A tyrosine on a β-strand stood at the centre of the site on the target, a NUDIX hydrolase from an Anaerolineales bacterium, with neighbouring strands, loops and a helix around it. The binder was a nanobody, numbered sequentially here rather than by an antibody scheme. All structures and binding effects described below were predicted by computation, not measured.

Target sequence: MSAVVVNDAKETLILENPALPHSPTTWQVIGRRLLHGENPIQAVQCELGAYLGHSEGYWVYLGSYESNQGVGHFFMAQDVPVTQVQPTDNHDPNWLARWVPVDDLRQALLDGRLSNLSFAANVALALFLFPPAIPG

Starting nanobody: QVQLQESGGGLVQAGGSLRLSCAASGSISKFALMDWDRQAPGKQRELVATIDGRGITDYADSVKGRFTISRDNAKNTVYLQMNSLKPEDTAVYYCNAFLGYTSSGQNLYWGQGTQVTVSS

This is the structural model for those sequences.
């Protein structure tokens, strides 16, 4: 399961690992493999809660997709309250979360910073179904 | 409001079959994800199977090949066909539904549960 998370300030939550020698830096969205018996929506809300201390917002299920790694469950959370990312004990402490403008996420998709297929698909679905507002 | 009601549970011998039904009080065409969970005594609730609005299914490894989830939008019902039942399948089975776009905190609905007991 994974999610694209957008707050009230039109920023999205990304993970990056500054210790990796990449150019450009690889981005991820929140997500992981489901543990045995985990419900997908409960798991992804718990994952967001580990970064923000809450999982408030409008949650959308984007769909299920089969792969050789199993079934991917793709979510989006919209109108998430603006919240400072908290230091947490997560699965990989080398991946640091931060907020970036949603437009930068679109650019990251196009320039290959989202190199993980599942994360790229989640971002592509979210941006296709809920495109950023266009002035005018 | 959506109400979910499970039925079809009961007592069955090992190797037997049961079909669980989850009837919704409204149209299930709005449900982006529906699933069956189960909880055995003294254990955590665990996912059994999921089905999305397009019919893509996912299963826990412990039930793959034995259980089949399906949905009938015309009857507003989700099914769990359970074959080759084992004593370890003994649990309360819950139907639940996630509506696609709703406010946080009330976009996941649970049924009351139905008991399945598999005797050795």

In the starting model that tyrosine, target Tyr61, was flanked by binder Ala32, Leu33 and Phe98. CDR2 met target Ser64, Val71 and His73, while framework Glu46 and Leu47 lay against the target loop around Gly37. Each variant was made from the baseline, the best design up to that point.

## Variant 1: positions 57, 58 and 100

Thr57Ser and Asp58Ser in CDR2, with Gly100Phe in CDR3, were predicted to diminish binding sharply. Binder Asp58 had rested on target Val71 and hydrogen-bonded to His73, whereas binder Thr57 and Gly100 only grazed the target. Serine may have been too short to keep that bond, or phenylalanine too bulky, but no reliable complex emerged to distinguish these possibilities.

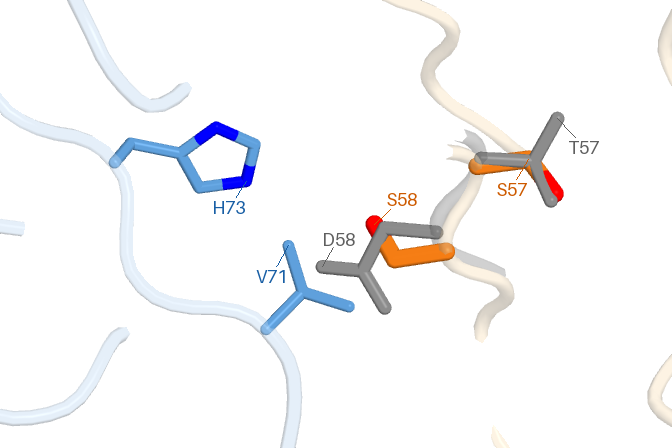
Asp58Ser and Thr57Ser near target Val71 and His73, with old side chains gray, new ones orange and target residues blue. Here and below, any dashes link polar atoms that lie close in one sampled model; some don't hold up in repeat predictions, and the text doesn't count them.

## Variant 2: positions 35, 50 and 54

With Asp35Asn in CDR1 and Thr50His and Arg54Glu in CDR2, predicted binding was greatly reduced. Binder Asp35 had hydrogen-bonded to target Asn39, Thr50 had lain against target Pro40 and His73, and Arg54 had bonded to the backbone of target Ser64. Charge removal, added bulk and charge reversal came together, and the uncertain placement implicated none individually.

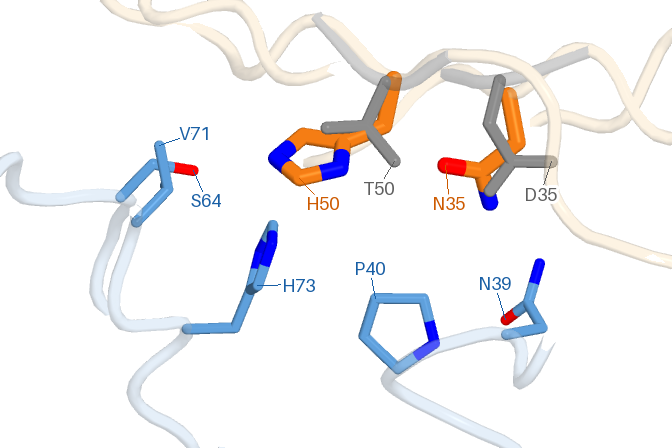
Thr50His and Asp35Asn, laid onto the earlier pose, near target Asn39, Pro40 and His73.

## Variant 3: positions 58, 98 and 108

Asp58Met in CDR2, combined with Phe98Met and Leu108Ser in CDR3, came out far behind in the prediction. Binder Phe98 had nestled against target Ile41, Trp59 and Tyr61, with binder Leu108 just reaching Ile41. No dependable pose remained. Flexible methionine plausibly replaced neither the flat ring nor the carboxylate of binder Asp58.

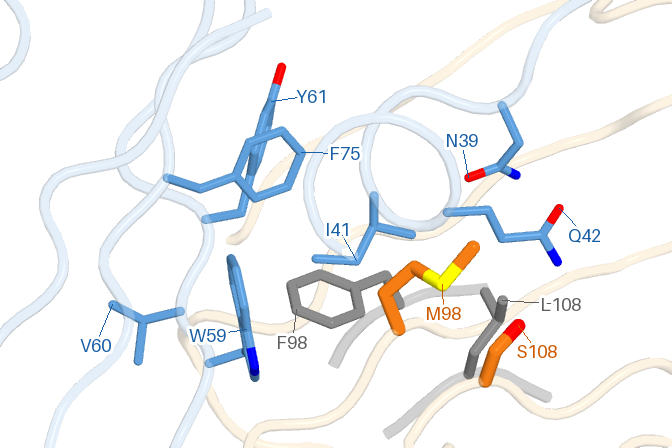
Phe98Met and Leu108Ser near target Ile41, Trp59 and Tyr61.

## Variant 4: positions 103, 107 and 108

The modelled interface deteriorated with Ser103Met, Asn107Arg and Leu108Lys, all in CDR3. The methionine settled against target Tyr58 and the lysine against target Ile41, while the arginine, like its predecessor, found no stable partner. However, binder Thr50 lost target Pro40, and binder Tyr101 lost target Tyr58. The new contacts may have come at the expense of existing ones.

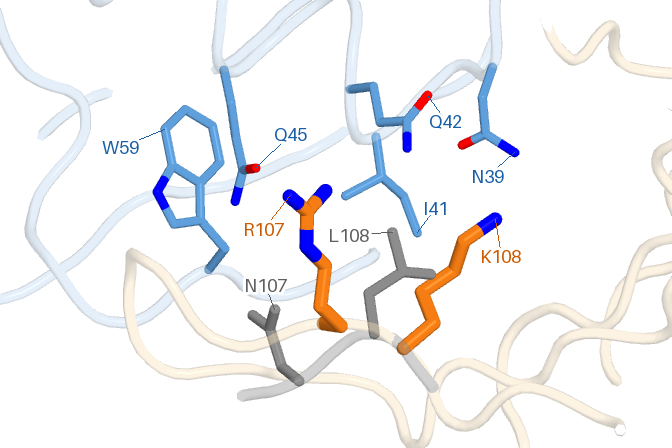
Leu108Lys and Asn107Arg near target Ile41, Gln42 and Gln45.

## Variant 5: positions 32, 56 and 57

Ala32Lys in CDR1, with Ile56Thr and Thr57Trp in CDR2, greatly reduced predicted binding. Binder Ala32 had touched target Tyr61, binder Ile56 had covered target Ser64, and binder Thr57 had brushed target Val71. Crowding by lysine or tryptophan was a possible cause, as was lost nonpolar surface, but the nanobody could not be placed with confidence.

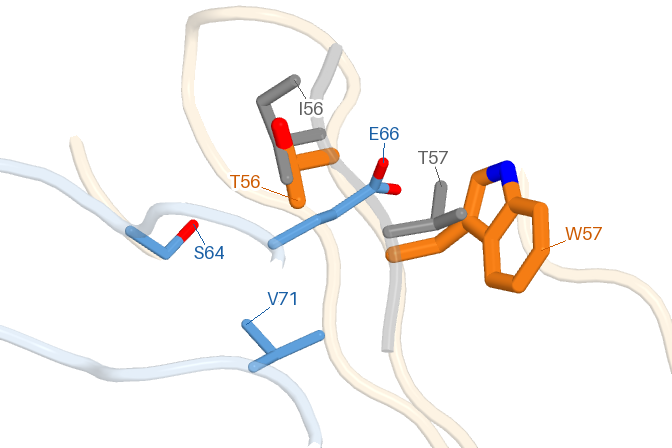
Ile56Thr and Thr57Trp near target Ser64, Glu66 and Val71.

## Variant 6: position 58

Asp58Gln alone, in CDR2, was predicted to diminish binding severely. The contacts with target Val71 and His73 gave way to an ill-defined complex. Since glutamine can also hydrogen-bond, polarity seemed insufficient: the histidine probably favoured the shorter reach of aspartate, its negative charge, or both.

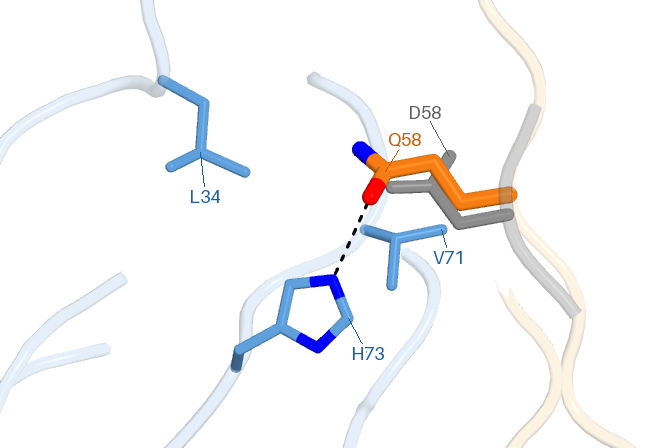
Asp58Gln near target Val71 and His73.

## Variant 7: positions 33, 52 and 96

The modelled interface deteriorated drastically with Leu33Trp in CDR1, Asp52Ser in CDR2 and Asn96Asp in CDR3. Binder Leu33 had leaned on target Tyr61, Asp52 had hydrogen-bonded to both side chain and backbone of target Ser64, and Asn96 had skimmed target Asn39. No credible arrangement was found. An oversized ring or the missing carboxylate at 52 could each have contributed.

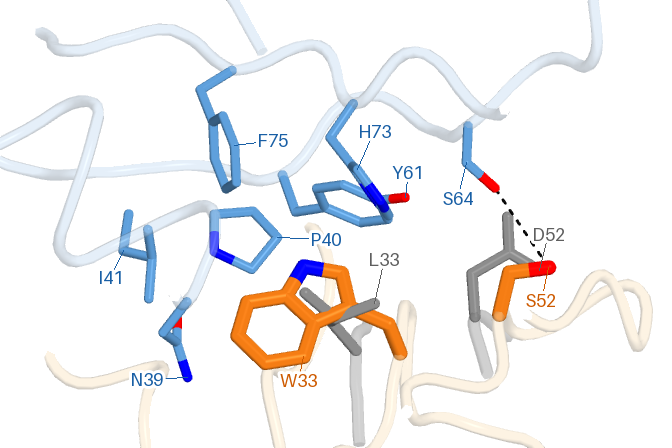
Leu33Trp and Asp52Ser near target Pro40, Tyr61 and Ser64.

## Variant 8: positions 58, 102 and 104

Asp58Leu in CDR2, with Thr102Pro and Ser104Asn in CDR3, fell far behind in the prediction. Both CDR3 residues had made only glancing contacts, and the variant's position on the target was unresolved. Leucine resembles aspartate in shape but cannot hydrogen-bond to target His73, a likely liability, although proline may also have constrained the loop.

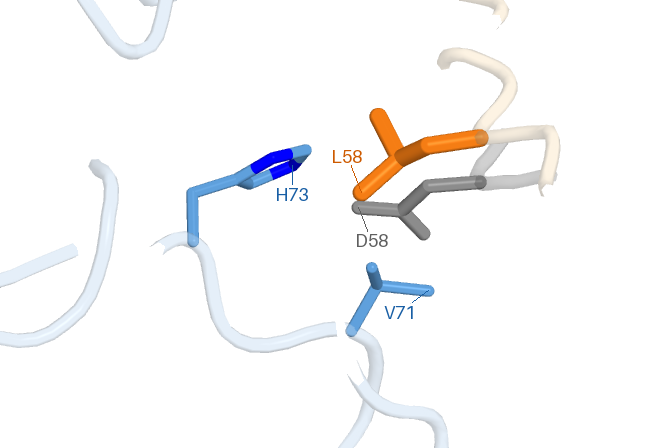
Asp58Leu near target Val71 and His73.

## Variant 9: position 101

Tyr101Leu in CDR3 left predicted binding essentially unchanged, and it was not retained. The tyrosine had lain against target Tyr58 and Val60. Leucine kept Val60 and reached target Phe130, while binder Thr102 gained a backbone hydrogen bond to target Tyr58. The aromatic ring therefore appeared dispensable.

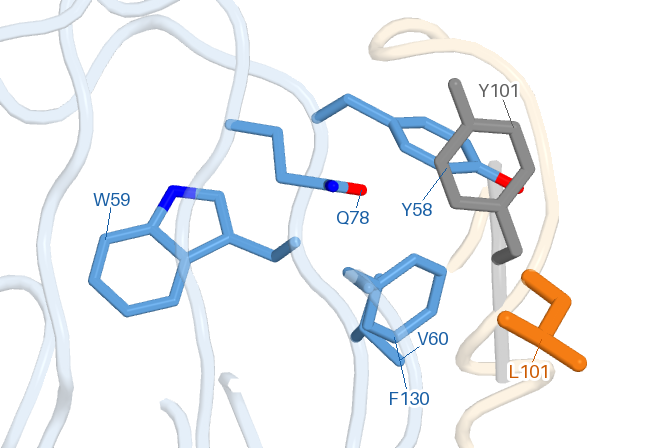
Tyr101Leu near target Tyr58, Val60 and Phe130.

## Variant 10: position 33

With Leu33Asn in CDR1, predicted binding fell steeply. The leucine had sat against target Tyr61, and no trustworthy pose formed without it. Asparagine is similar in size but polar, suggesting that the target's ring needed a nonpolar neighbour. The earlier tryptophan variant, though confounded, gave no support to a larger one.

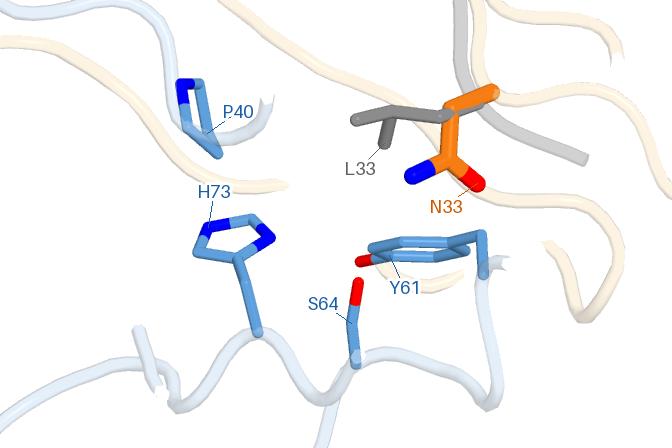
Leu33Asn, laid onto the earlier pose, near target Pro40 and Tyr61.

## Variant 11: position 101

Tyr101Gly in CDR3 was predicted to boost binding, and became the baseline. Side-chain packing on target Tyr58 and Val60 was exchanged for a backbone-to-backbone hydrogen bond with target Trp59. Glycine's small size and flexibility probably let the loop approach the target strand in a way that neither tyrosine nor leucine allowed.

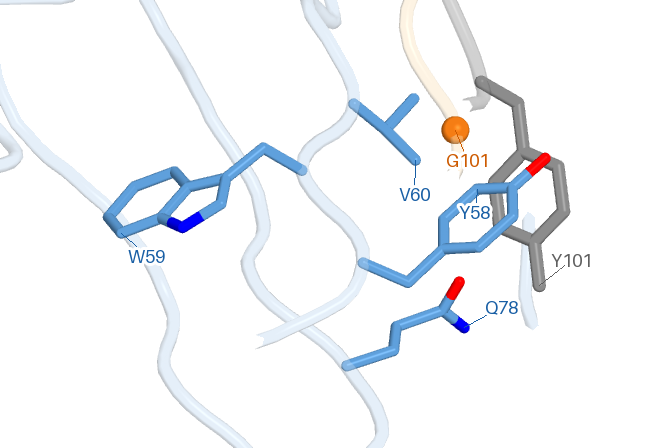
Tyr101Gly near target Tyr58, Trp59 and Val60.

## Variant 12: position 103

Ser103Arg in CDR3 drew roughly level with the Gly101 baseline in the prediction, and was set aside. The serine had no lasting contact, and the arginine merely brushed target Glu56 and Gly57. Despite the opposite charges, no salt bridge appeared.

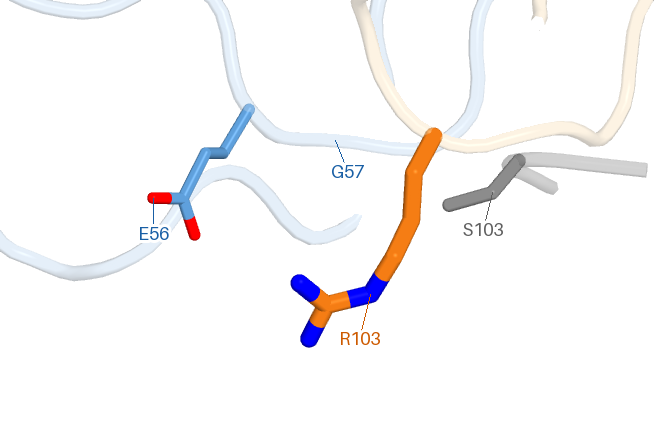
Ser103Arg near target Glu56 and Gly57.

## Variant 13: position 106

Predicted binding was reduced by Gln106Glu in CDR3. Neither side chain engaged the target consistently, and binder Leu33 and Asp52 actually gained packing on target Pro40 and Tyr61, respectively. The contacts did not explain this result.

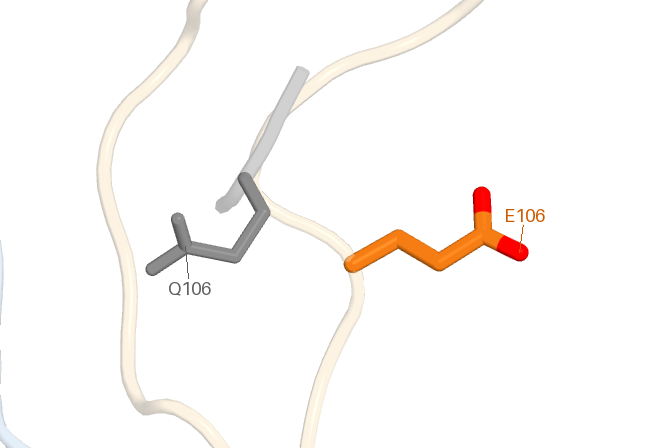
Gln106Glu, with the old binder laid onto the new pose and no target residue close enough to draw.

## Variant 14: position 58

Asp58Lys in CDR2 was predicted to diminish binding heavily, and left the nanobody without a well-defined position. A long, positive side chain had replaced the short, negative one beside target Val71 and His73. As with glutamine, loss of the aspartate's fit to the histidine was the likely cause.

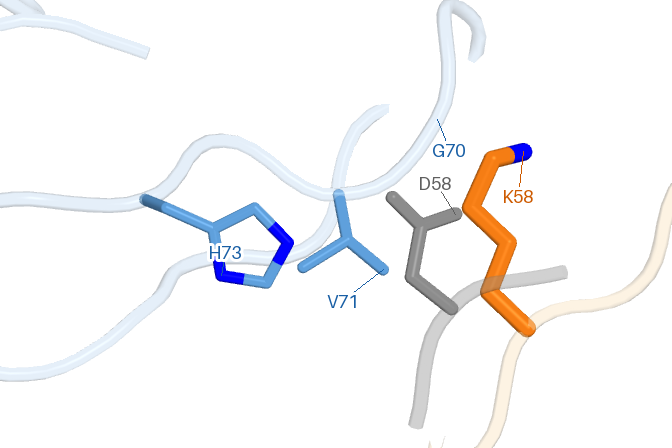
Asp58Lys near target Gly70, Val71 and His73.

## Variant 15: positions 100, 103 and 104

The modelled interface improved with Gly100Ser, Ser103Arg and Ser104Ala in CDR3, and all were carried forward. Previously, binder Gly100 had grazed target Trp59 and the two serines had lacked stable contacts. Now Ser100 hydrogen-bonded to the backbone of target Tyr61, and Arg103 both touched and hydrogen-bonded to target Tyr58. Ala104 met target Glu56 and paired its backbone with Gly57.

Binder Thr102 also gained a backbone bond to target Trp59, and binder Phe98 reached target Phe75, although binder Thr50 lost target Pro40. The loop seemed to have fastened along the strand edge. Because Ser103Arg alone had been neutral, the gain probably required one or both of the other replacements.

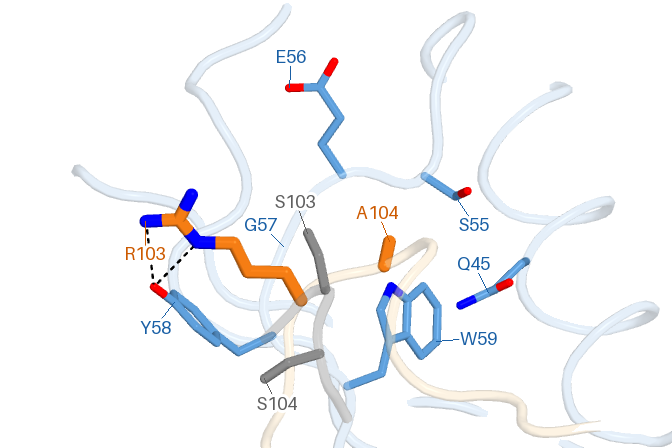
Ser103Arg and Ser104Ala near target Glu56, Gly57, Tyr58 and Trp59.

## The final design and its site

The best design carried Gly100Ser, Tyr101Gly, Ser103Arg and Ser104Ala. It came out far ahead of the starting nanobody in the prediction, with an interface modelled at moderate confidence.

Final nanobody: QVQLQESGGGLVQAGGSLRLSCAASGSISKFALMDWDRQAPGKQRELVATIDGRGITDYADSVKGRFTISRDNAKNTVYLQMNSLKPEDTAVYYCNAFLSGTRAGQNLYWGQGTQVTVSS

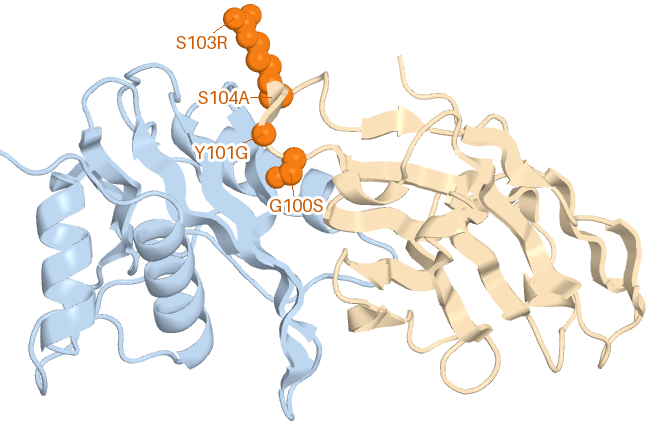
The whole final complex, with the target pale blue, the binder pale orange and side chains that differ from the start as orange spheres.

The predictions favoured aspartate at binder position 58, facing target His73, and nonpolar leucine at 33, against target Tyr61. Binder Phe98 in the hydrophobic patch around target Trp59, and Asp35 and Asp52 bonded to target Asn39 and Ser64, also appeared worth keeping, though they were replaced only in combinations. Along target residues 57 to 61, the models preferred a CDR3 able to bond with the backbone: glycine at 101, together with serine at 100, arginine at 103 and alanine at 104 as a set. They argued against replacing binder Asp58, placing a polar amide at 33, keeping a bulky side chain at 101, or introducing glutamate at 106.